# A helical minibinder against RlpA

The starting design is a four-helix, 92-residue minibinder aimed at the bacterial protein RlpA, a probable endolytic peptidoglycan transglycosylase. All structures here are modeled, so every effect on binding is a prediction, not a measurement.

Target sequence: MRRPLFVAWAAIRWVPLMFLIAPAMEAPLVALKSEPVKPIKVWVGNASWYGPNFDGKKTANGERFNAESLTAAHPNLPFGSWVRVVNTRNGKFEVVRINDRGPYQEGREIDVSYRVARKIGLINSGVSQVRLELMQLPPKRTRDDASQN

Starting binder: MREERIRELLERLIEAYAKAFEQEDREEGMELKPSELERVVALARRKVREFLENPTEETLEEVADDMGFILAMSDYEEEAEEIFEELEEELE

Co-folded model of the target and the binder:
Amino acid sequence: MRRPLFVAWAAIRWVPLMFLIAPAMEAPLVALKSEPVKPIKVWVGNASWYGPNFDGKKTANGERFNAESLTAAHPNLPFGSWVRVVNTRNGKFEVVRINDRGPYQEGREIDVSYRVARKIGLINSGVSQVRLELMQLPPKRTRDDASQN
Amino acid sequence: MREERIRELLERLIEAYAKAFEQEDREEGMELKPSELERVVALARRKVREFLENPTEETLEEVADDMGFILAMSDYEEEAEEIFEELEEELE
């Protein structure tokens, strides 16, 4: 039985396109009912949060860090990815947009904004285990993809 | 030798990965610091080393899951696809 390692990769290309485009001209088979959005990838890692001295500094994608935004740093997810971050200790969660790089320390997977840390209960514990659910990739840049054929 | 071919493929994959980050940086209009690129590549090399120490379909999937999203968003997607397919064949 073939299990291509890029099956999830190929599905990623189709899944974002389906999420960004309104239901197709015909009733699409996958839109048979209101199903929860299925994450592209689910994994576990340790989360921390930005310290107070980062506010106003540029993030790796060129934005200014805002401690009250729903944003996070991740070492290698594309900028503009949306990730649901679930604190496994208390079940609280938030959905964040990746706009920065890091953390690069072994064992640390994501650094969230202060607002996110506050909402999901990271402030008192510092570093906590989280479940990460990649919900959506950014649209691929269309400059070279103007023709779909 | 199969091991040498696998190492060649993985070095090409690392090169494509680094280029994918450089492409993202140019397209987002911000300067990627050389030290940040080096750190991202170092993390990828560690994942690759973990695969080489225990080359299985599962450890190869971990490489693809780690490196694949940025590659898929780049001009290097087809090259990466070919490399992963060849790596998969070498494990059979």
């Amino acid at each position: 039985m073939r299990r291509p390692l890029f099956v999830a990769w190929a599905a990623i290309r189709w899944v974002p396109l389906m999420f960004l485009i309104a239901p197709a001209m015909e009733a699409p088979l996958v839109a048979l009912k209101s199903e929860p959005v299925k994450p592209i990838k689910v994994w576990v890692g340790n989360a921390s949060w930005y310290g107070p001295n980062f506010d106003g500094k540029k993030t790796a994608n060129g934005e200014r860090f805002n401690a009250e935004s729903l944003t996070a740093a991740h070492p290698n997810l594309p900028f503009g990815s949306w990730v649901r971050v679930v604190n496994t200790r208390n079940g609280k969660f938030e959905v964040v947009r990746i706009n920065d790089r890091g953390p690069y320390q072994e064992g640390r997977e994501i650094d969230v904004s202060y607002r996110v840390a506050r909402k999901i209960g990271l402030i008192n514990s510092g570093v906590s285990q989280v479940r990460l659910e990649l919900m959506q990739l950014p649209p691929k840049r269309t400059r070279d993809d103007a023709s779909q054929n | 030798m199969r091991e040498e071919r696998i190492r060649e493929l993985l070095e090409r994959l690392i090169e494509a990965y680094a280029k994918a980050f450089e492409q993202e940086d140019r397209e987002e209009g911000m300067e990627l610091k050389p030290s940040e690129l080096e750190r991202v590549v170092a993390l990828a090399r560690r994942k690759v080393r973990e695969f080489l120490e225990n080359p299985t379909e599962e450890t190869l999937e971990e490489v693809a899951d780690d490196m694949g999203f940025i590659l898929a968003m780049s001009d290097y997607e087809e090259e990466a696809e070919e490399i992963f397919e060849e790596l998969e064949e070498e494990l059979e």

On binder helix 1, Y17, F21 and E24 meet target N76, F79 and R101. Helix 2 lies along target Y104 and E106. Helix 3 sets F69 and M73 against a largely nonpolar patch around target P78, while helix 4 covers target L5, F6 and W9.

## Round 1: F69->W

Binder F69, on helix 3, nestles among target I12, I40, K41, P78, L134 and L137. With tryptophan there, the design ranks worse. The model cannot place this variant reliably, so no new contacts explain the result.

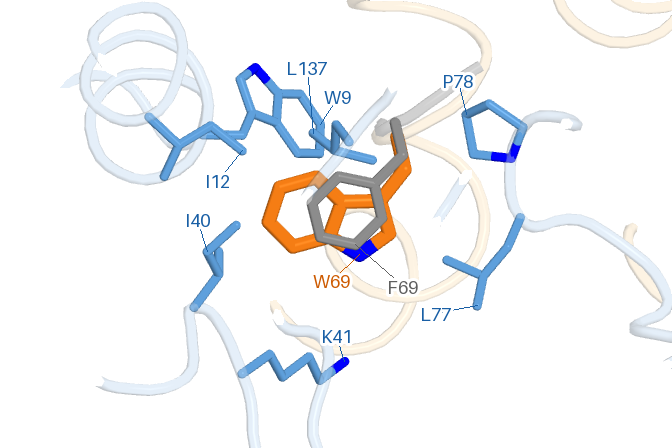
F69->W near target I40, P78 and L137, with the old side chain in gray, the new one in orange and target residues in blue. Dashes in these pictures mark polar contacts in a single prediction; a bond that most other predictions lack is treated as absent in the text.

## Round 2: M30->R

Binder M30, in the loop after helix 1, rests against target N61 and G62. Arginine is strongly favored by the calculation and is carried forward.

R30 lies against target A60 and hydrogen-bonds to its backbone. An exposed loop offers carbonyl oxygens that arginine can satisfy and methionine cannot, which probably explains the gain. It comes despite the loss of binder E77's salt bridge to target R13.

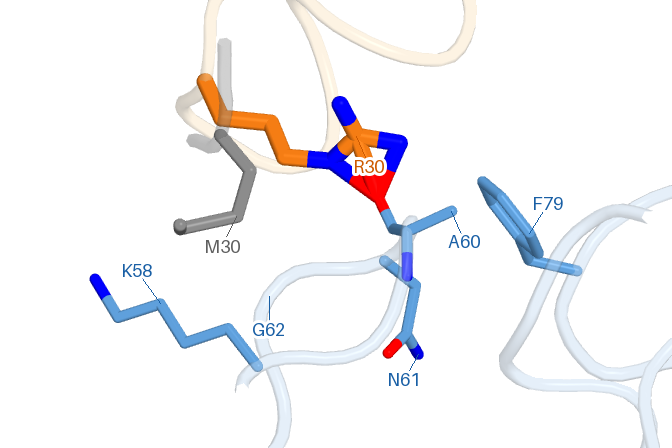
M30->R beside target A60, N61 and G62.

## Round 3: F69->W

The same substitution now goes into the R30 design, where binder F69 touches target I40, K41, L77, P78, L134 and L137. Predicted affinity is lower. W69 keeps all those neighbors and reaches target W9 too, suggesting that extra bulk adds nothing useful where phenylalanine already fits.

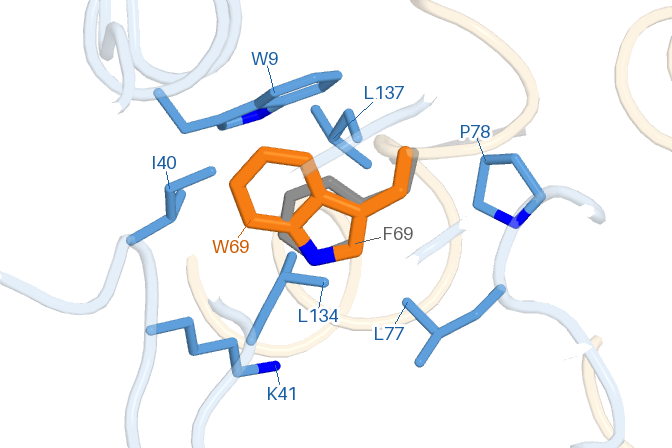
F69->W among target W9, I40, P78 and L134.

## Round 4: F21->W, D66->K, D75->S

Binder F21 leans on target N76 and R101, binder D66 hydrogen-bonds to the same N76, and binder D75 has no consistent partner. The triple mutant is far less likely to bind, by the model, and has no dependable pose. Disturbing two partners of target N76 is a plausible cause, but no mutation is tested alone.

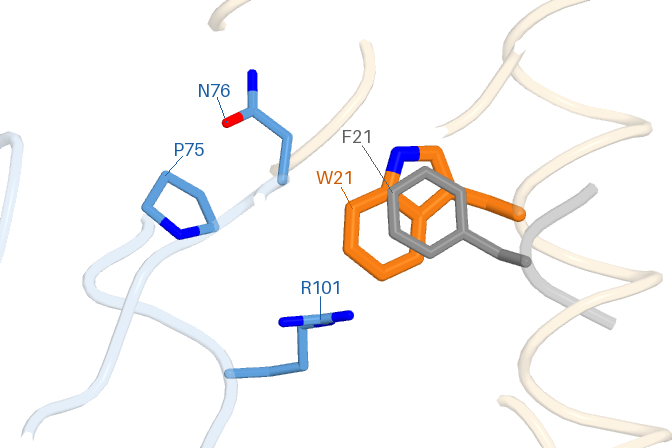
F21->W near target P75, N76 and R101.

## Round 5: R46->W

Binder R46, on helix 2, forms a salt bridge with target E106. Tryptophan is predicted to be strongly deleterious, and the binding geometry becomes uncertain. A rigid, uncharged ring may suit this acidic neighbor poorly, though lost charge and added bulk cannot be told apart.

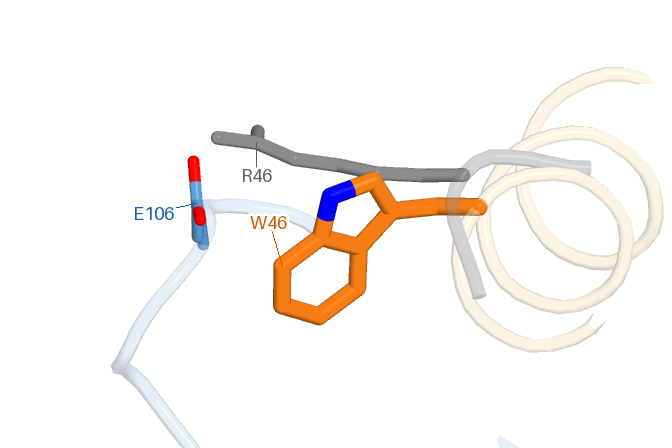
R46->W beside target E106.

## Round 6: E50->R

Binder E50 sits close to target E106, placing two negative charges together. Reversing the charge is predicted to be neutral, so the mutation is not kept. R50 does form a salt bridge with target E106. Perhaps water screens the original repulsion, or a second arginine adds little with binder R46 already there.

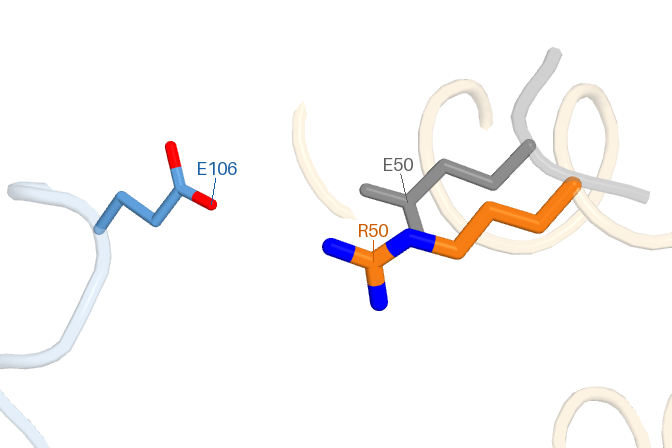
E50->R beside target E106.

## Round 7: R39->M, A80->R, E81->W

Binder R39 lies against target Y104, while A80 and E81 on helix 4 both touch target F6. The combination ranks far worse.

M39 still meets target Y104, but neither R80 nor W81 holds a lasting contact. Helix 4 may accommodate large side chains poorly here, although the charge removed at binder position 39 could also matter.

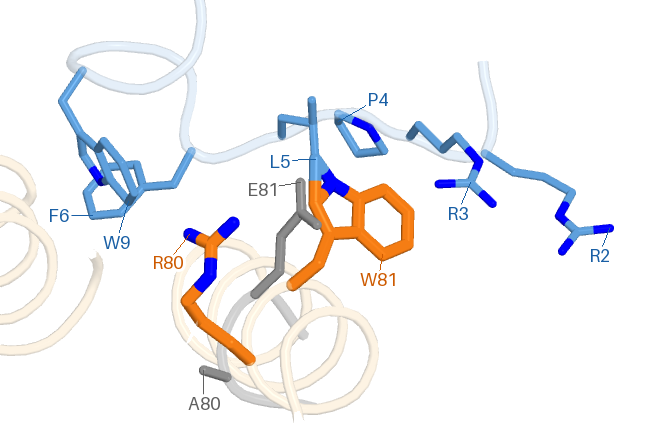
E81->W and A80->R near target L5, F6 and W9.

## Round 8: E27->Y

In the best design so far, binder E27 only grazes target R141. Tyrosine is disfavored by the calculation. Y27 finds no stable partner, so the mutation may give up a loose attraction to the arginine and get nothing back.

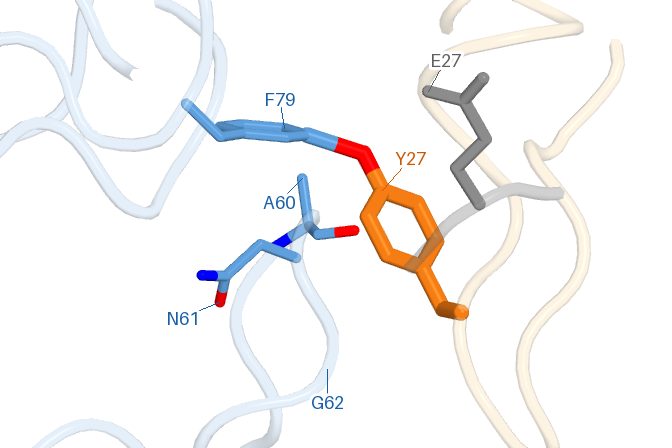
E27->Y near target A60, N61 and F79, with the old binder laid onto the new pose.

## Round 9: D25->Y

Binder D25, on helix 1, makes glancing contact with target A60 and F79. With tyrosine, predicted affinity is higher, and Y25 joins R30 in the best design so far.

The new ring packs against target F79, probably a better match for that aromatic surface than a short carboxylate. Binder R46 loses its salt bridge to target E106, so that bridge alone is unlikely to account for round 5.

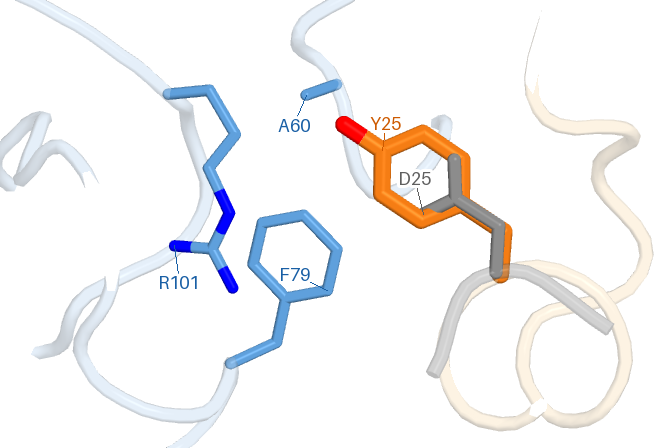
D25->Y beside target A60, F79 and R101.

## Round 10: E24->D, R39->L, D65->L

Binder E24 touches target F79, hydrogen-bonds to its backbone and pairs with target R101. Binder R39 rests on target Y104, and the backbone of binder D65 bonds to target K41. Together the mutations are strongly disfavored by the calculation.

D24 preserves the glutamate's interactions and L39 stays on target Y104. However, L65 only brushes target K41, and binder Y17 loses its bond to target N76. The missing hydrogen bonds may contribute, but no single mutation can be blamed.

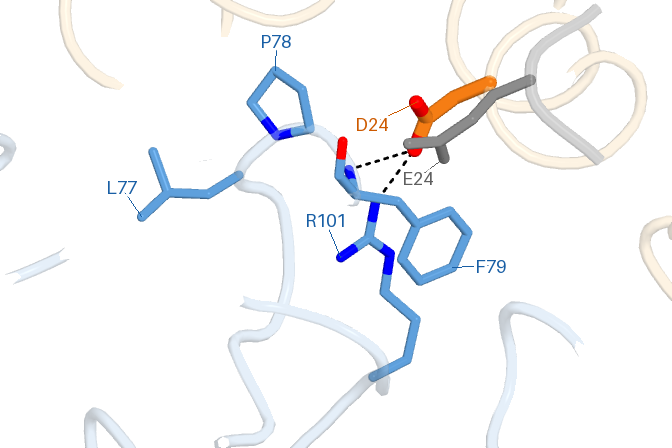
E24->D near target P78, F79 and R101.

## Round 11: E28->G, A64->G, A80->P

Binder E28 lies against target F79, while binder A64 and A80 lightly touch target L5 and W9, respectively. This variant is less likely to bind, by the model.

G28 just reaches target N61, G64 and P80 have no regular partners, and binder E77 loses its salt bridge to target K140. All three positions are helical, so glycine's flexibility and proline's missing amide hydrogen may also loosen the scaffold.

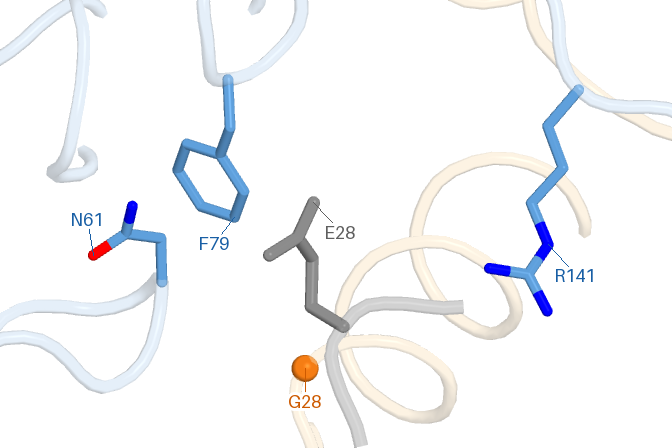
E28->G near target N61, F79 and R141.

## Round 12: E24->Y, L60->M, E88->P

Binder E24 links target F79 and R101, and binder L60 and E88 both contact target L5. The set ranks far worse, with no trustworthy placement on the target. Tyrosine cannot reproduce the salt bridge and proline could distort helix 4; either might be responsible.

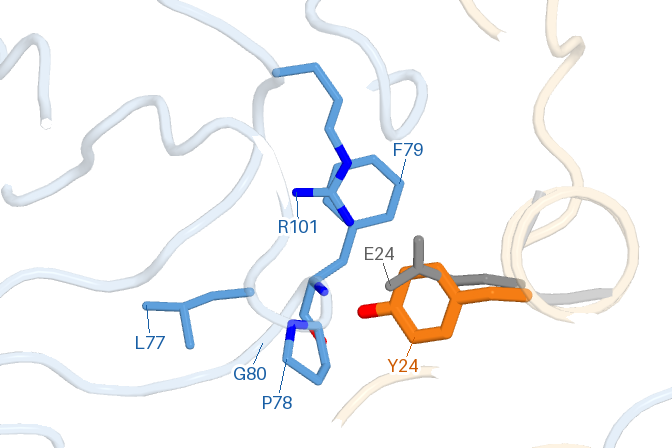
E24->Y near target F79 and R101, with the variant laid onto the earlier design's pose.

## Round 13: F69->W

Tryptophan now enters the design carrying Y25 and R30, where binder F69 contacts target I12, I40, K41, L77, P78, L134 and L137. It ranks about the same, and phenylalanine stays.

W69 loses target I12 and K41 but retains the rest. The larger ring's cost appears to depend on the surrounding design, yet it helps in none of the three backgrounds.

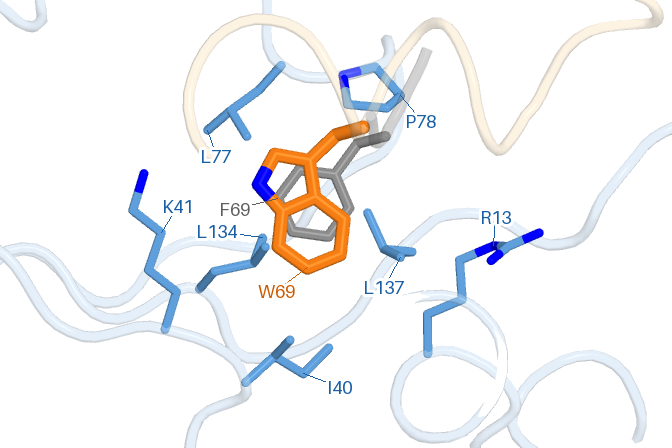
F69->W among target I40, L77, P78 and L137.

## Round 14: L43->A, I70->R, E88->I

Binder L43, I70 and E88 rest on target Y104, P78 and L5, respectively. Predicted affinity falls sharply, and the model settles on no convincing complex. Shrinking the leucine and putting a charge against target P78 could each spoil nonpolar packing, but their effects are not separated.

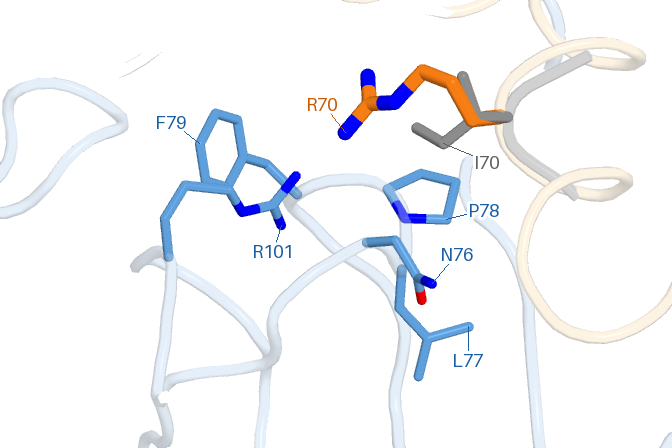
I70->R near target N76, P78 and F79.

## Round 15: F21->P

Binder F21 presents its ring to target N76 and R101 from helix 1. Proline is predicted to be severely deleterious, leaving the pose unresolved. It removes the ring and likely disrupts the helix that also carries binder Y17, E24 and Y25.

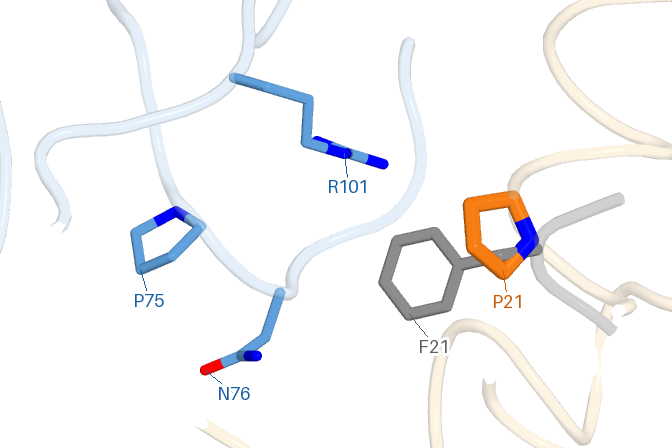
F21->P near target P75, N76 and R101.

## Round 16: Y17->F

Binder Y17 hydrogen-bonds to target N76, and phenylalanine differs only in lacking the hydroxyl. The mutation is disfavored by the calculation. F17 makes only marginal contact with target N76, which points to the hydrogen bond as this position's useful contribution.

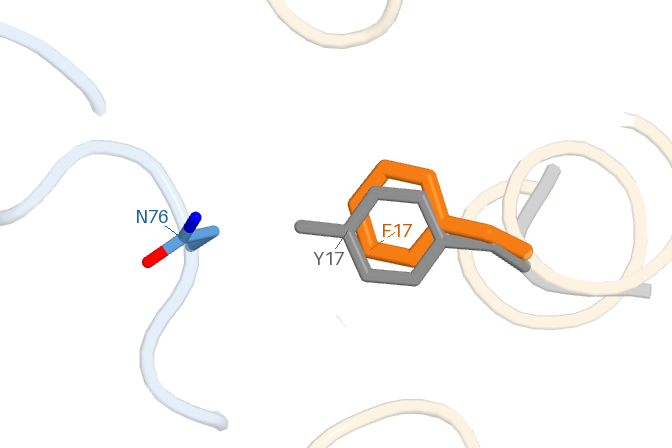
Y17->F beside target N76.

## Round 17: L60->F, L71->F, E88->R

Binder L60 and E88 lie against target L5, while binder L71 skims target W9. The variant is more likely to bind, by the model, and all three mutations are kept.

F60 rests on target L5, F71 still only skims target W9, and R88 grazes target R2, R3 and L5. Binder L43 shifts from target Y104 to N76. Larger rings may improve packing, but the contacts give no clear explanation, and no mutation earns individual credit.

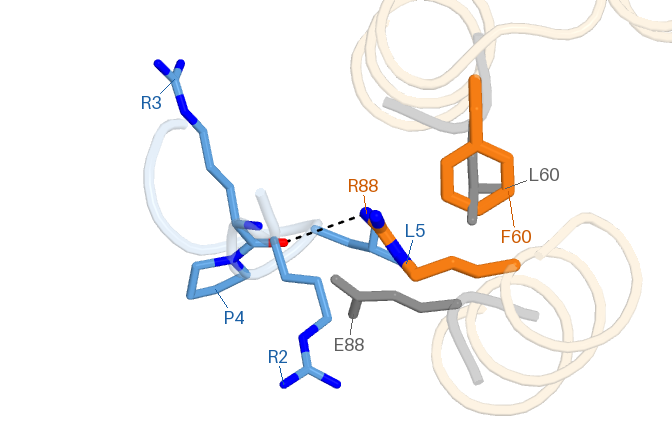
E88->R and L60->F near target R2, R3 and L5.

## The resulting design

The best design overall combines D25->Y, M30->R, L60->F, L71->F and E88->R. It ranks far better than the start, and its interface is modeled with confidence.

Final binder: MREERIRELLERLIEAYAKAFEQEYREEGRELKPSELERVVALARRKVREFLENPTEETFEEVADDMGFIFAMSDYEEEAEEIFEELREELE

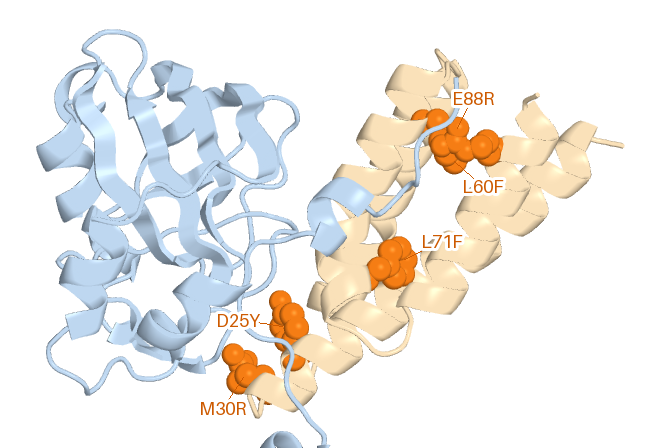
The final complex, with the target pale blue, the binder pale orange and side chains that differ from the start as orange spheres.

## What this target wants

The predictions favor a binder that surrounds the target loop from N76 to F79. Target N76 takes hydrogen bonds from binder Y17 and D66, with the F21 ring alongside. Binder E24 supplies an acid for target R101 and the F79 backbone. The two individually supported gains lie nearby: an aromatic at binder position 25 against target F79, and arginine at 30 reaching the backbone of target A60.

On helix 3, binder F69, I70 and M73 cover the nonpolar patch around target P78, and phenylalanine is large enough at 69. Binder F60 and F84 cover target L5 and F6, although F60 is supported only in combination with F71 and R88. On helix 2, the calculations favor keeping R39 by target Y104, on evidence from combined mutations only, and R46 by target E106. Another salt bridge from position 50 brings no predicted gain.

The predictions argue against removing the hydroxyl at binder position 17, putting tyrosine at 27 or tryptophan at 46, and introducing proline or glycine into the helices, though glycine is tested only alongside proline. Added bulk alone is an unreliable guide; the clearest modeled gains come from matching a side chain's chemistry to the target surface beside it.